Fitting a helical minibinder to a cupin domain

A surface that mixes charged side chains, small polar groups and scattered hydrophobic patches poses a chemical problem: a binder must cover the greasy parts without burying polar groups that then have no partner. The target here, the (S)-ureidoglycine aminohydrolase cupin domain-containing protein from Pseudomonadota, presents such a surface across its strands and loops. All structures and binding effects below are computed from modelled interfaces, and none is measured.

Target sequence: MKTRIWSGASSAPPLPIAETNASKNEDQTMTITAFGKYTAPKSTPITADLDGWKPVAGTPSMKTWIENKTADGKFLTGFWEAMPGTYHVTYKADELIHLFEGKVTLTEDGTGKTAQFSAGDSFQIDAGFVGTWKTEERIRKIFAIRIA

Starting binder, 93 residues: SEDERRFRELHKRLKELIDEIFENPSQETAEEIKEVVREKHEIQRRLNGKDALPSFIFMLVDKFEEASPETQERMEGYMDEFEDLYEELMREQ

Co-folded model of the target and the binder:
Amino acid sequence: MKTRIWSGASSAPPLPIAETNASKNEDQTMTITAFGKYTAPKSTPITADLDGWKPVAGTPSMKTWIENKTADGKFLTGFWEAMPGTYHVTYKADELIHLFEGKVTLTEDGTGKTAQFSAGDSFQIDAGFVGTWKTEERIRKIFAIRIA
Amino acid sequence: SEDERRFRELHKRLKELIDEIFENPSQETAEEIKEVVREKHEIQRRLNGKDALPSFIFMLVDKFEEASPETQERMEGYMDEFEDLYEELMREQ
Repeated sequence: MKTRIWSGASSAPPLPIAETNASKNEDQTMTITAFGKYTAPKSTPITADLDGWKPVAGTPSMKTWIENKTADGKFLTGFWEAMPGTYHVTYKADELIHLFEGKVTLTEDGTGKTAQFSAGDSFQIDAGFVGTWKTEERIRKIFAIRIA
Repeated sequence: SEDERRFRELHKRLKELIDEIFENPSQETAEEIKEVVREKHEIQRRLNGKDALPSFIFMLVDKFEEASPETQERMEGYMDEFEDLYEELMREQ
């Protein structure tokens, strides 16, 4: 009866991904937005400092490309660039970040604790973070922001 | 560490004093704020070195911008004093 040996597959199951290609027309339209390369973002950037970002040391500056925004306005994705300098920041939303380039030191106001990230790192800042964002080397990142 | 614990205690106290001065402006409370800010900054320099930033001013500015015009008028002089302290601490970096 049991002549087979069940060896566990060590990879994620592929079946849900394969089924996605076939289910395109069930009253749902899958919308894909291509951002292109972070070195040549497709949208027109916002060049003003974002709300909740206040310069405090050096001459920091930023550019923000909102490459996609969901219809309800609660999920924003895109690219961001920052020049060396320090901002004080207040986060009212969750943000997932991957750094393509650069170096940042984050310091939390309430704890005095720091974290440093550099090119190739990924991290998340949760809503409620209040502290400083010190750009040590020009940053280029991809981001995803979820507004509650 | 003892510095981390004291820093958190001072940060909590600072928030309480800022609420107090905006409710009842007084020089006594302003001087307490400055004393807390100085000790907090000394600890922060031990924790963060040259990355220490006296961010207390942004807490004060946020409260000031939210306050009524009457409270803003009463607080203007104290805000000047706090800005002077901020500039002093930034120069010491």

Each design adds mutations to the incumbent, the best binder so far, and is compared with it. Mutations always refer to the binder.

The first design is Asp51Glu. Asp51, in a binder loop, forms a salt bridge with the target's Lys134 and lies near the like-charged Glu136. Relative to the incumbent, predicted binding deteriorates. Glu51 keeps the bridge and is no longer close to Glu136, so the contacts do not explain the loss. The longer, more flexible side chain may cost more to hold in place.

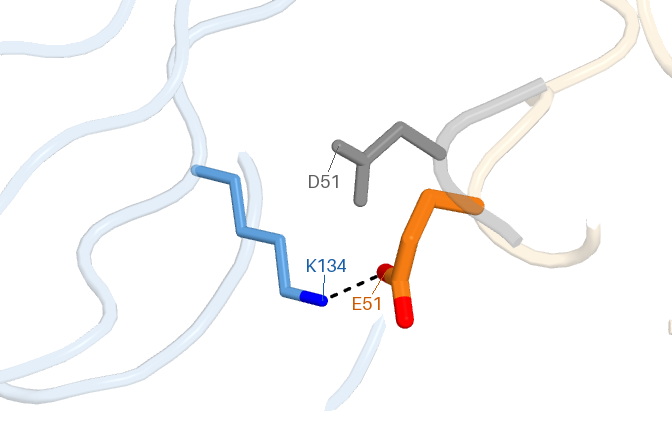
Asp51Glu beside the target's Lys134, with the old side chain gray, the new one orange and target residues blue. These views use one predicted model apiece and draw its polar contacts as dashes; only those that persist from model to model count as bonds in the text.

Asp51Arg + Ser55Arg changes that same bridging aspartate along with Ser55, which hydrogen-bonds from helix 3 to the target's Asp109. Predicted binding is far worse than the incumbent's. The model finds no reliable placement for the binder. A positive charge facing Lys134 could be responsible, as could a bulky residue at position 55, and this design cannot separate the two.

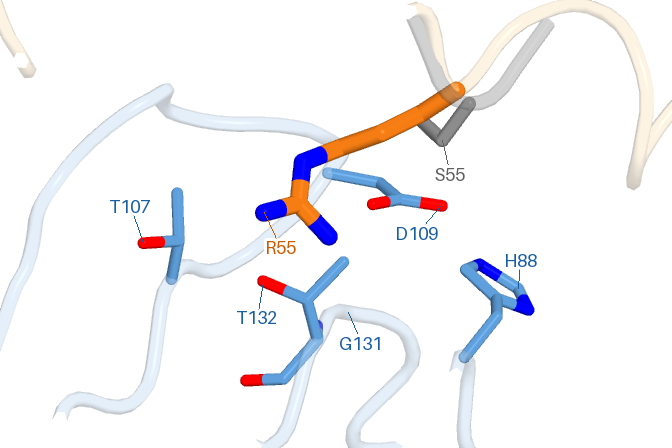
Ser55Arg near the target's His88, Thr107, Asp109 and Thr132.

Asp51Tyr puts an aromatic ring in place of the carboxylate that pairs with the target's Lys134. When introduced, it is predicted to impair binding severely. No dependable complex emerges. Since glutamate keeps the charge and does less harm, the salt bridge probably matters, although the ring's bulk may also contribute.

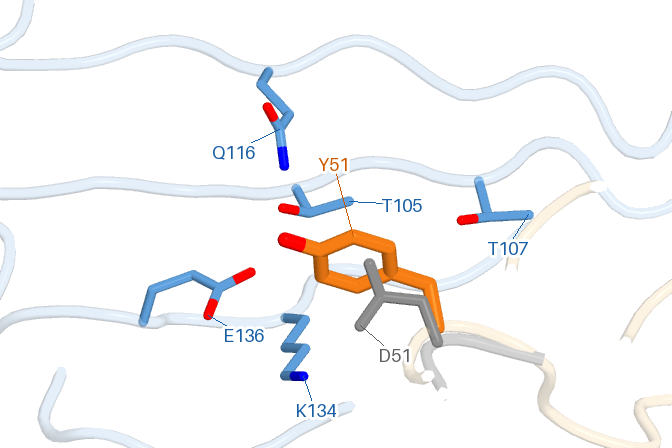
Asp51Tyr near the target's Thr107, Lys134 and Glu136.

Ser55Gly removes the hydroxyl that bonds to the target's Asp109. Once it is introduced, the modelled interaction weakens. Gly55 only grazes Asp109. The lost hydrogen bond is the likely cause, and glycine also tends to destabilize a helix.

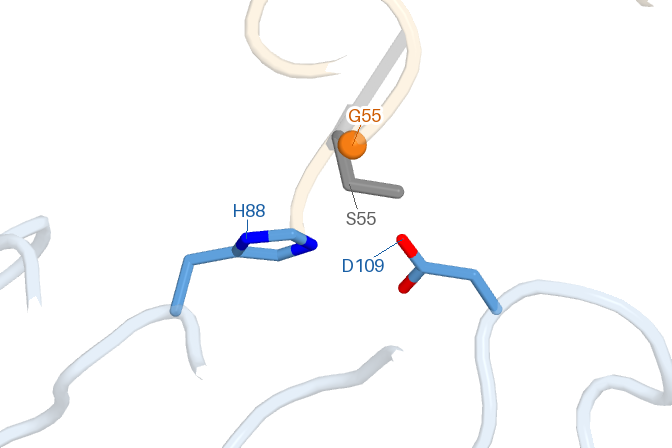
Ser55Gly beside the target's His88 and Asp109.

Phe7Gln alters helix 1, where the phenyl ring rests on the target's Gly110, Thr111 and Gly112. With it in place, predicted binding is much weaker, and the binder's position becomes uncertain. Glycines leave their backbone exposed, offering a flat ring a surface that a flexible, polar glutamine probably covers poorly.

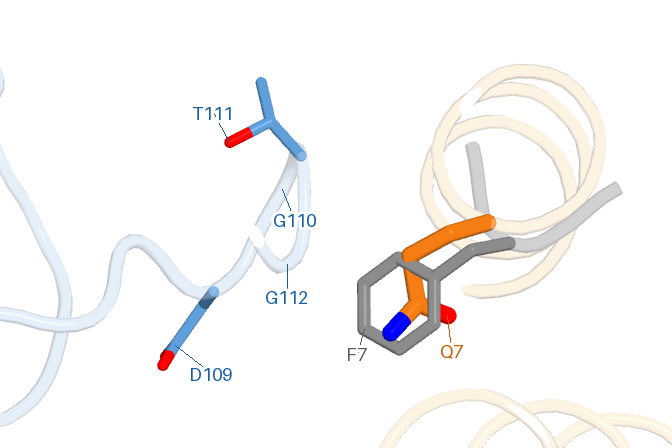
Phe7Gln at the target's Asp109, Gly110, Thr111 and Gly112.

Ser55Thr adds a methyl group to the serine that bonds to the target's Asp109. Predicted binding improves greatly, and this design becomes the incumbent. Thr55 retains the hydrogen bond and also packs against the target's His88, which suggests that the methyl fills spare room while the hydroxyl continues its work. Elsewhere, binder Asp84 gains a salt bridge with target Lys2, and binder Leu53 loses contact with target Thr132.

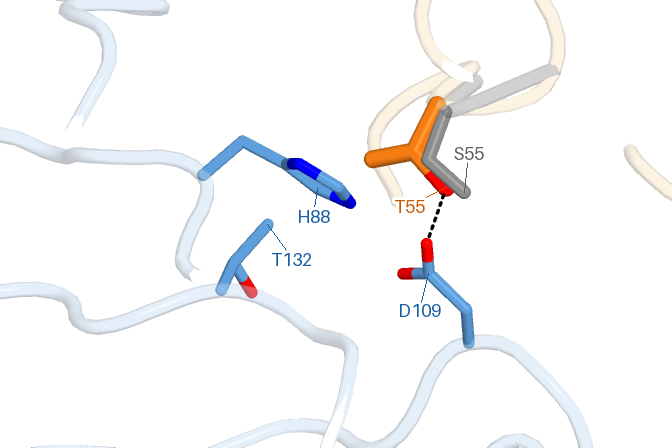
Ser55Thr among the target's His88, Asp109 and Thr132.

Glu4Arg reverses a charge in helix 1, where Glu4 forms a salt bridge with the target's Lys113 in the incumbent. Computed binding after this mutation is worse, so it is dropped. Arg4 of the binder hydrogen-bonds to the backbone of the target's Thr111, which apparently does not make up for the lost ion pair.

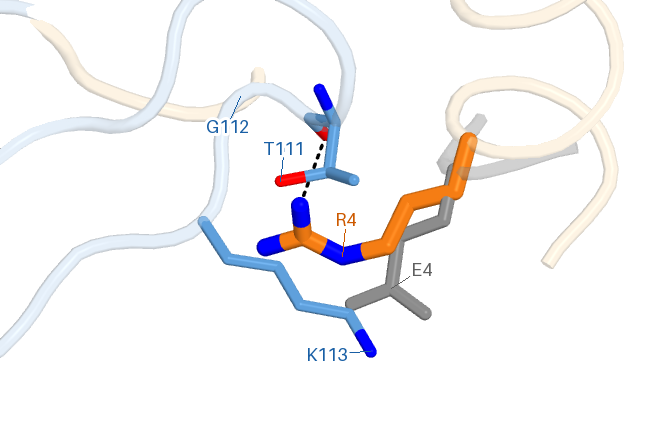
Glu4Arg near the target's Thr111, Gly112 and Lys113.

Asp51Gln + Thr55Asn places amides at two positions, one paired with the target's Lys134 and the other touching its His88 and Asp109. Together they are predicted to impair binding severely. The model cannot settle on a binding arrangement. Glutamine lacks the charge and asparagine lacks threonine's hydroxyl and methyl, so either could be at fault.

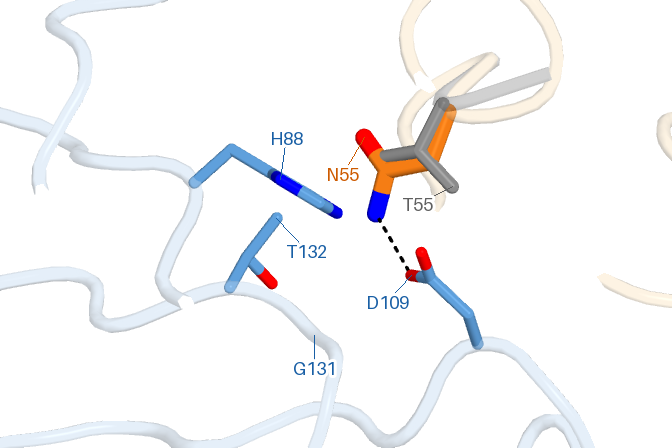
Thr55Asn near the target's His88, Asp109 and Thr132.

Phe64Tyr + Tyr86Phe adds a hydroxyl to one ring and removes it from another. Phe64 in helix 3 packs on the target's Trp6, and Tyr86 in helix 4 on its Ile5. Once the pair is introduced, the predicted interaction strengthens, and both mutations are carried forward. Tyr64 has no consistent target contact, while Phe86 reaches both Ile5 and Val56. The bridge from binder Asp84 to target Lys2 disappears. A less polar ring plausibly suits these two aliphatic residues, but neither mutation is tested alone.

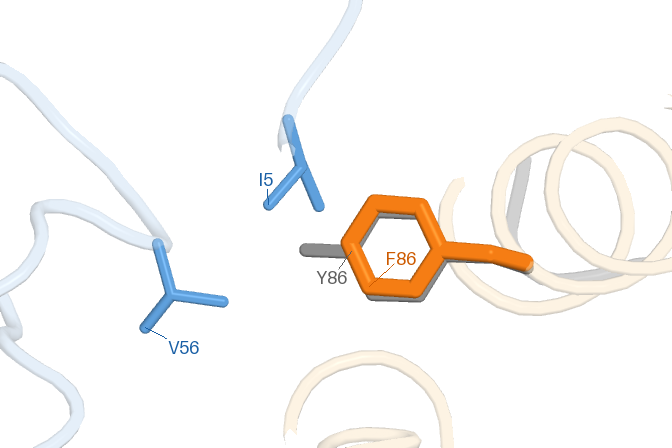
Tyr86Phe beside the target's Ile5 and Val56.

Lys40Arg + Phe86Leu changes a helix 2 lysine that just brushes the target's Asp109, and the ring lying on its Ile5 and Val56. With both in place, predicted binding is much weaker than for the incumbent. Arg40 remains marginal, Leu86 makes no lasting contact, and the binder shifts. New contacts form, including a hydrogen bond from binder Gln44 to the backbone of target Gly112, but Asp51 loses its bridge to target Lys134. Leucine may be too short to replace the ring, though the arginine could share the blame.

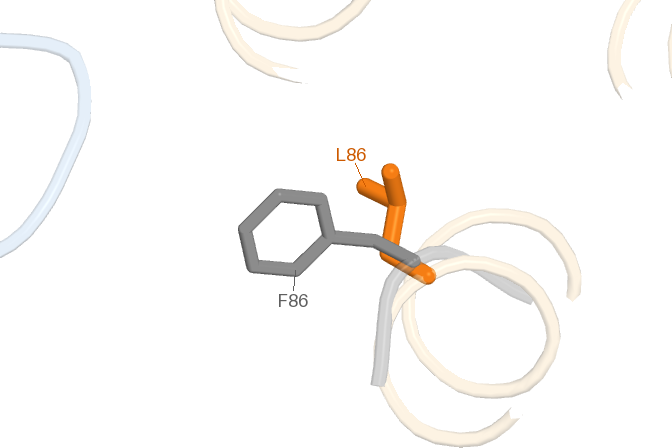
Phe86Leu, with no target residue close enough to be drawn.

Leu53Trp + Phe58Thr enlarges one side chain and shrinks another. In the incumbent, loop residue Leu53 touches the target's Ala57 and Thr86, while Phe58 in helix 3 covers its Ile5, Lys54, Val56 and His88. Predicted binding deteriorates sharply, and no credible complex is found. Tryptophan may crowd the interface, threonine may leave a gap, or both.

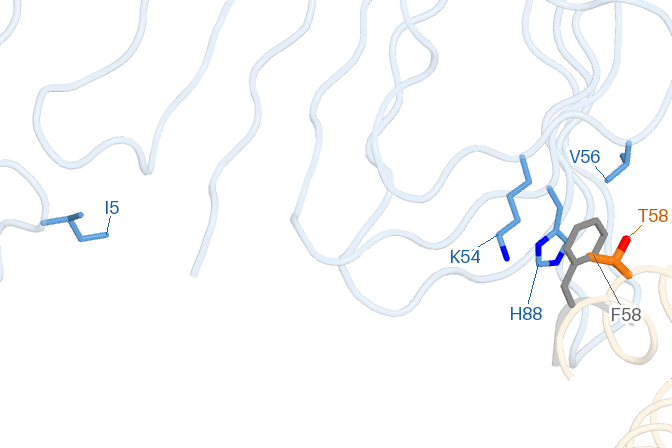
Phe58Thr near the target's Ile5, Lys54, Val56 and His88.

Phe58Tyr adds only a hydroxyl to the ring that covers the target's Ile5, Lys54, Val56 and His88. Predicted binding is far worse than the incumbent's. Tyr58 keeps Val56 and His88 but loses the other partners, and binder Phe86 also comes off Val56. The site seems to accommodate a polar tip poorly, with effects that spread to neighboring packing.

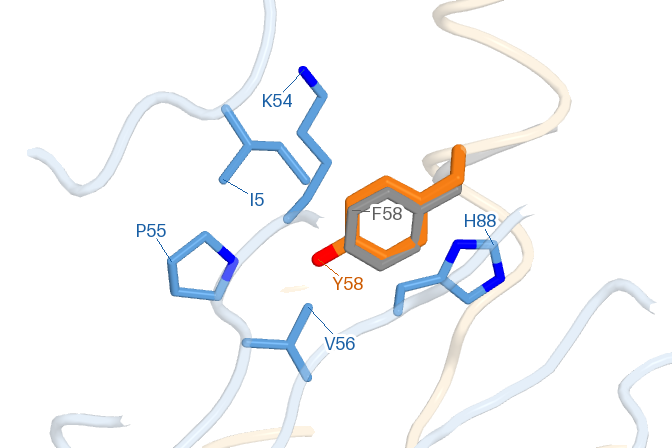
Phe58Tyr among the target's Ile5, Lys54, Pro55, Val56 and His88.

Glu4Ile makes the salt-bridge partner of the target's Lys113 hydrophobic. When introduced, it is predicted to impair binding strongly. Ile4 finds no stable contact. Both replacements at this position forfeit the ion pair, and isoleucine may fare worse because it cannot offer even the hydrogen bond that arginine makes.

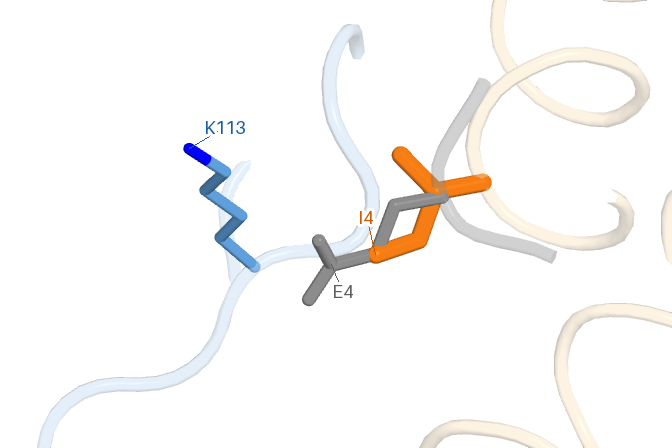
Glu4Ile near the target's Lys113.

Arg8Glu + Phe58Ser changes Arg8 in helix 1, which packs on the target's Thr111 near the like-charged Lys113, together with the ring on its Ile5, Lys54, Val56 and His88. Once these are introduced, the modelled interaction weakens greatly. The binder has no well-defined placement. Losing the ring is a likely cause, given the position's sensitivity, but any benefit or harm from the charge reversal stays hidden.

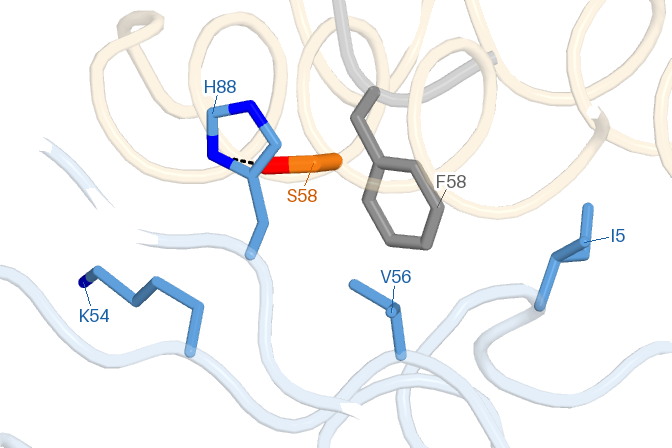
Phe58Ser near the target's Ile5, Lys54, Val56 and His88.

Gln44Leu + Leu53Ile alters a helix 2 glutamine that scarcely reaches the target's Thr107, and the loop leucine on its Ala57 and Thr86. With both in place, predicted binding is stronger, making this the incumbent. Leu44 packs on the target's Gly112, and Ile53 on its Val56 and Thr132. Binder Thr55, Tyr64 and Glu83 also gain packing, against target Asp109, Thr3 and Ile5 respectively. A closer nonpolar fit is the likely reason, with the credit belonging to the pair.

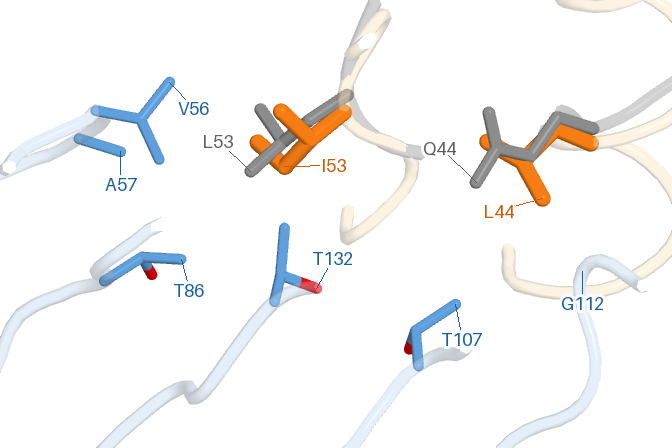
Gln44Leu + Leu53Ile near the target's Val56, Ala57, Thr86, Thr107, Gly112 and Thr132.

Phe58His substitutes a smaller, polar ring for the one that now touches the target's Lys54, Val56 and His88. Relative to the incumbent, predicted binding deteriorates sharply. His58 touches the same residues, while contacts rearrange around the target's Trp6 and binder Asp84 loses a salt bridge with target Arg4. Keeping the same neighbors is evidently not enough. As with tyrosine, burying polar atoms here probably carries a cost.

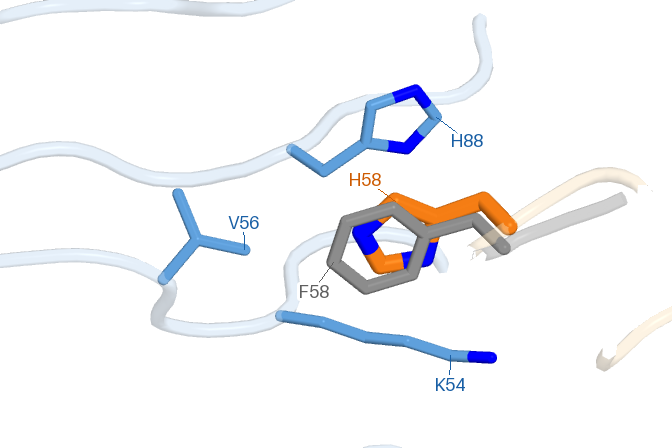
Phe58His among the target's Lys54, Val56 and His88.

Asp80Tyr changes a helix 4 residue that makes only glancing contact with the target's Arg4. Predicted binding is on par with that of the incumbent, which stays. Tyr80 packs on the target's Trp6 and the binder shifts, gaining contacts with Ile5 but losing, among others, the salt bridge from binder Glu83 to target Arg4. The gains and losses appear to cancel.

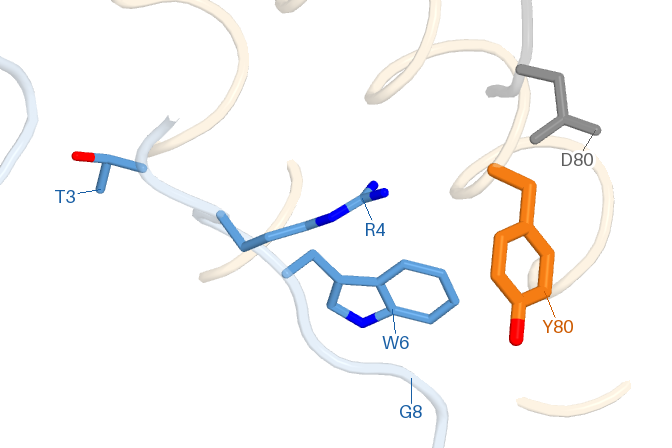
Asp80Tyr near the target's Thr3, Arg4, Trp6 and Gly8.

The best design overall carries Gln44Leu + Leu53Ile + Ser55Thr + Phe64Tyr + Tyr86Phe. Its interface is modelled with confidence, and its predicted binding is far better than that of the starting binder.

Final binder: SEDERRFRELHKRLKELIDEIFENPSQETAEEIKEVVREKHEILRRLNGKDAIPTFIFMLVDKYEEASPETQERMEGYMDEFEDLFEELMREQ

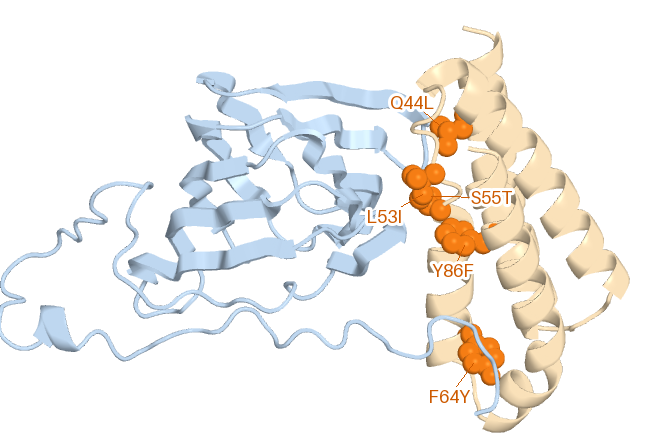
The final complex, with the target pale blue, the binder pale orange and side chains that differ from the start shown as orange spheres.

For this target, the predictions favor two phenylalanines as anchors: binder Phe7 on the target loop from Gly110 to Gly112, and binder Phe58 against Lys54, Val56 and His88. Position 55 does best with threonine, whose small polar side chain bonds to target Asp109 and packs on His88. Acidic residues are favored at binder positions 4 and 51, opposite target Lys113 and Lys134, with aspartate preferred at 51, although the Glu4 bridge is not among the final model's contacts.

Around these, the predictions favor nonpolar packing from binder Leu44 on target Gly112, Ile53 on Val56 and Thr132, and Phe86 on Trp6 and Val56, each supported only as part of a pair. In the final model, binder Glu83, Asp84 and Glu87 also form salt bridges with target Arg4, and binder Ile57 and Val61 cover Trp6, though none of these positions is tested. The changes to avoid are polar replacements for either anchor ring, even aromatic ones at 58, loss of the hydroxyl at 55, and removal or reversal of the negative charges at 4 and 51.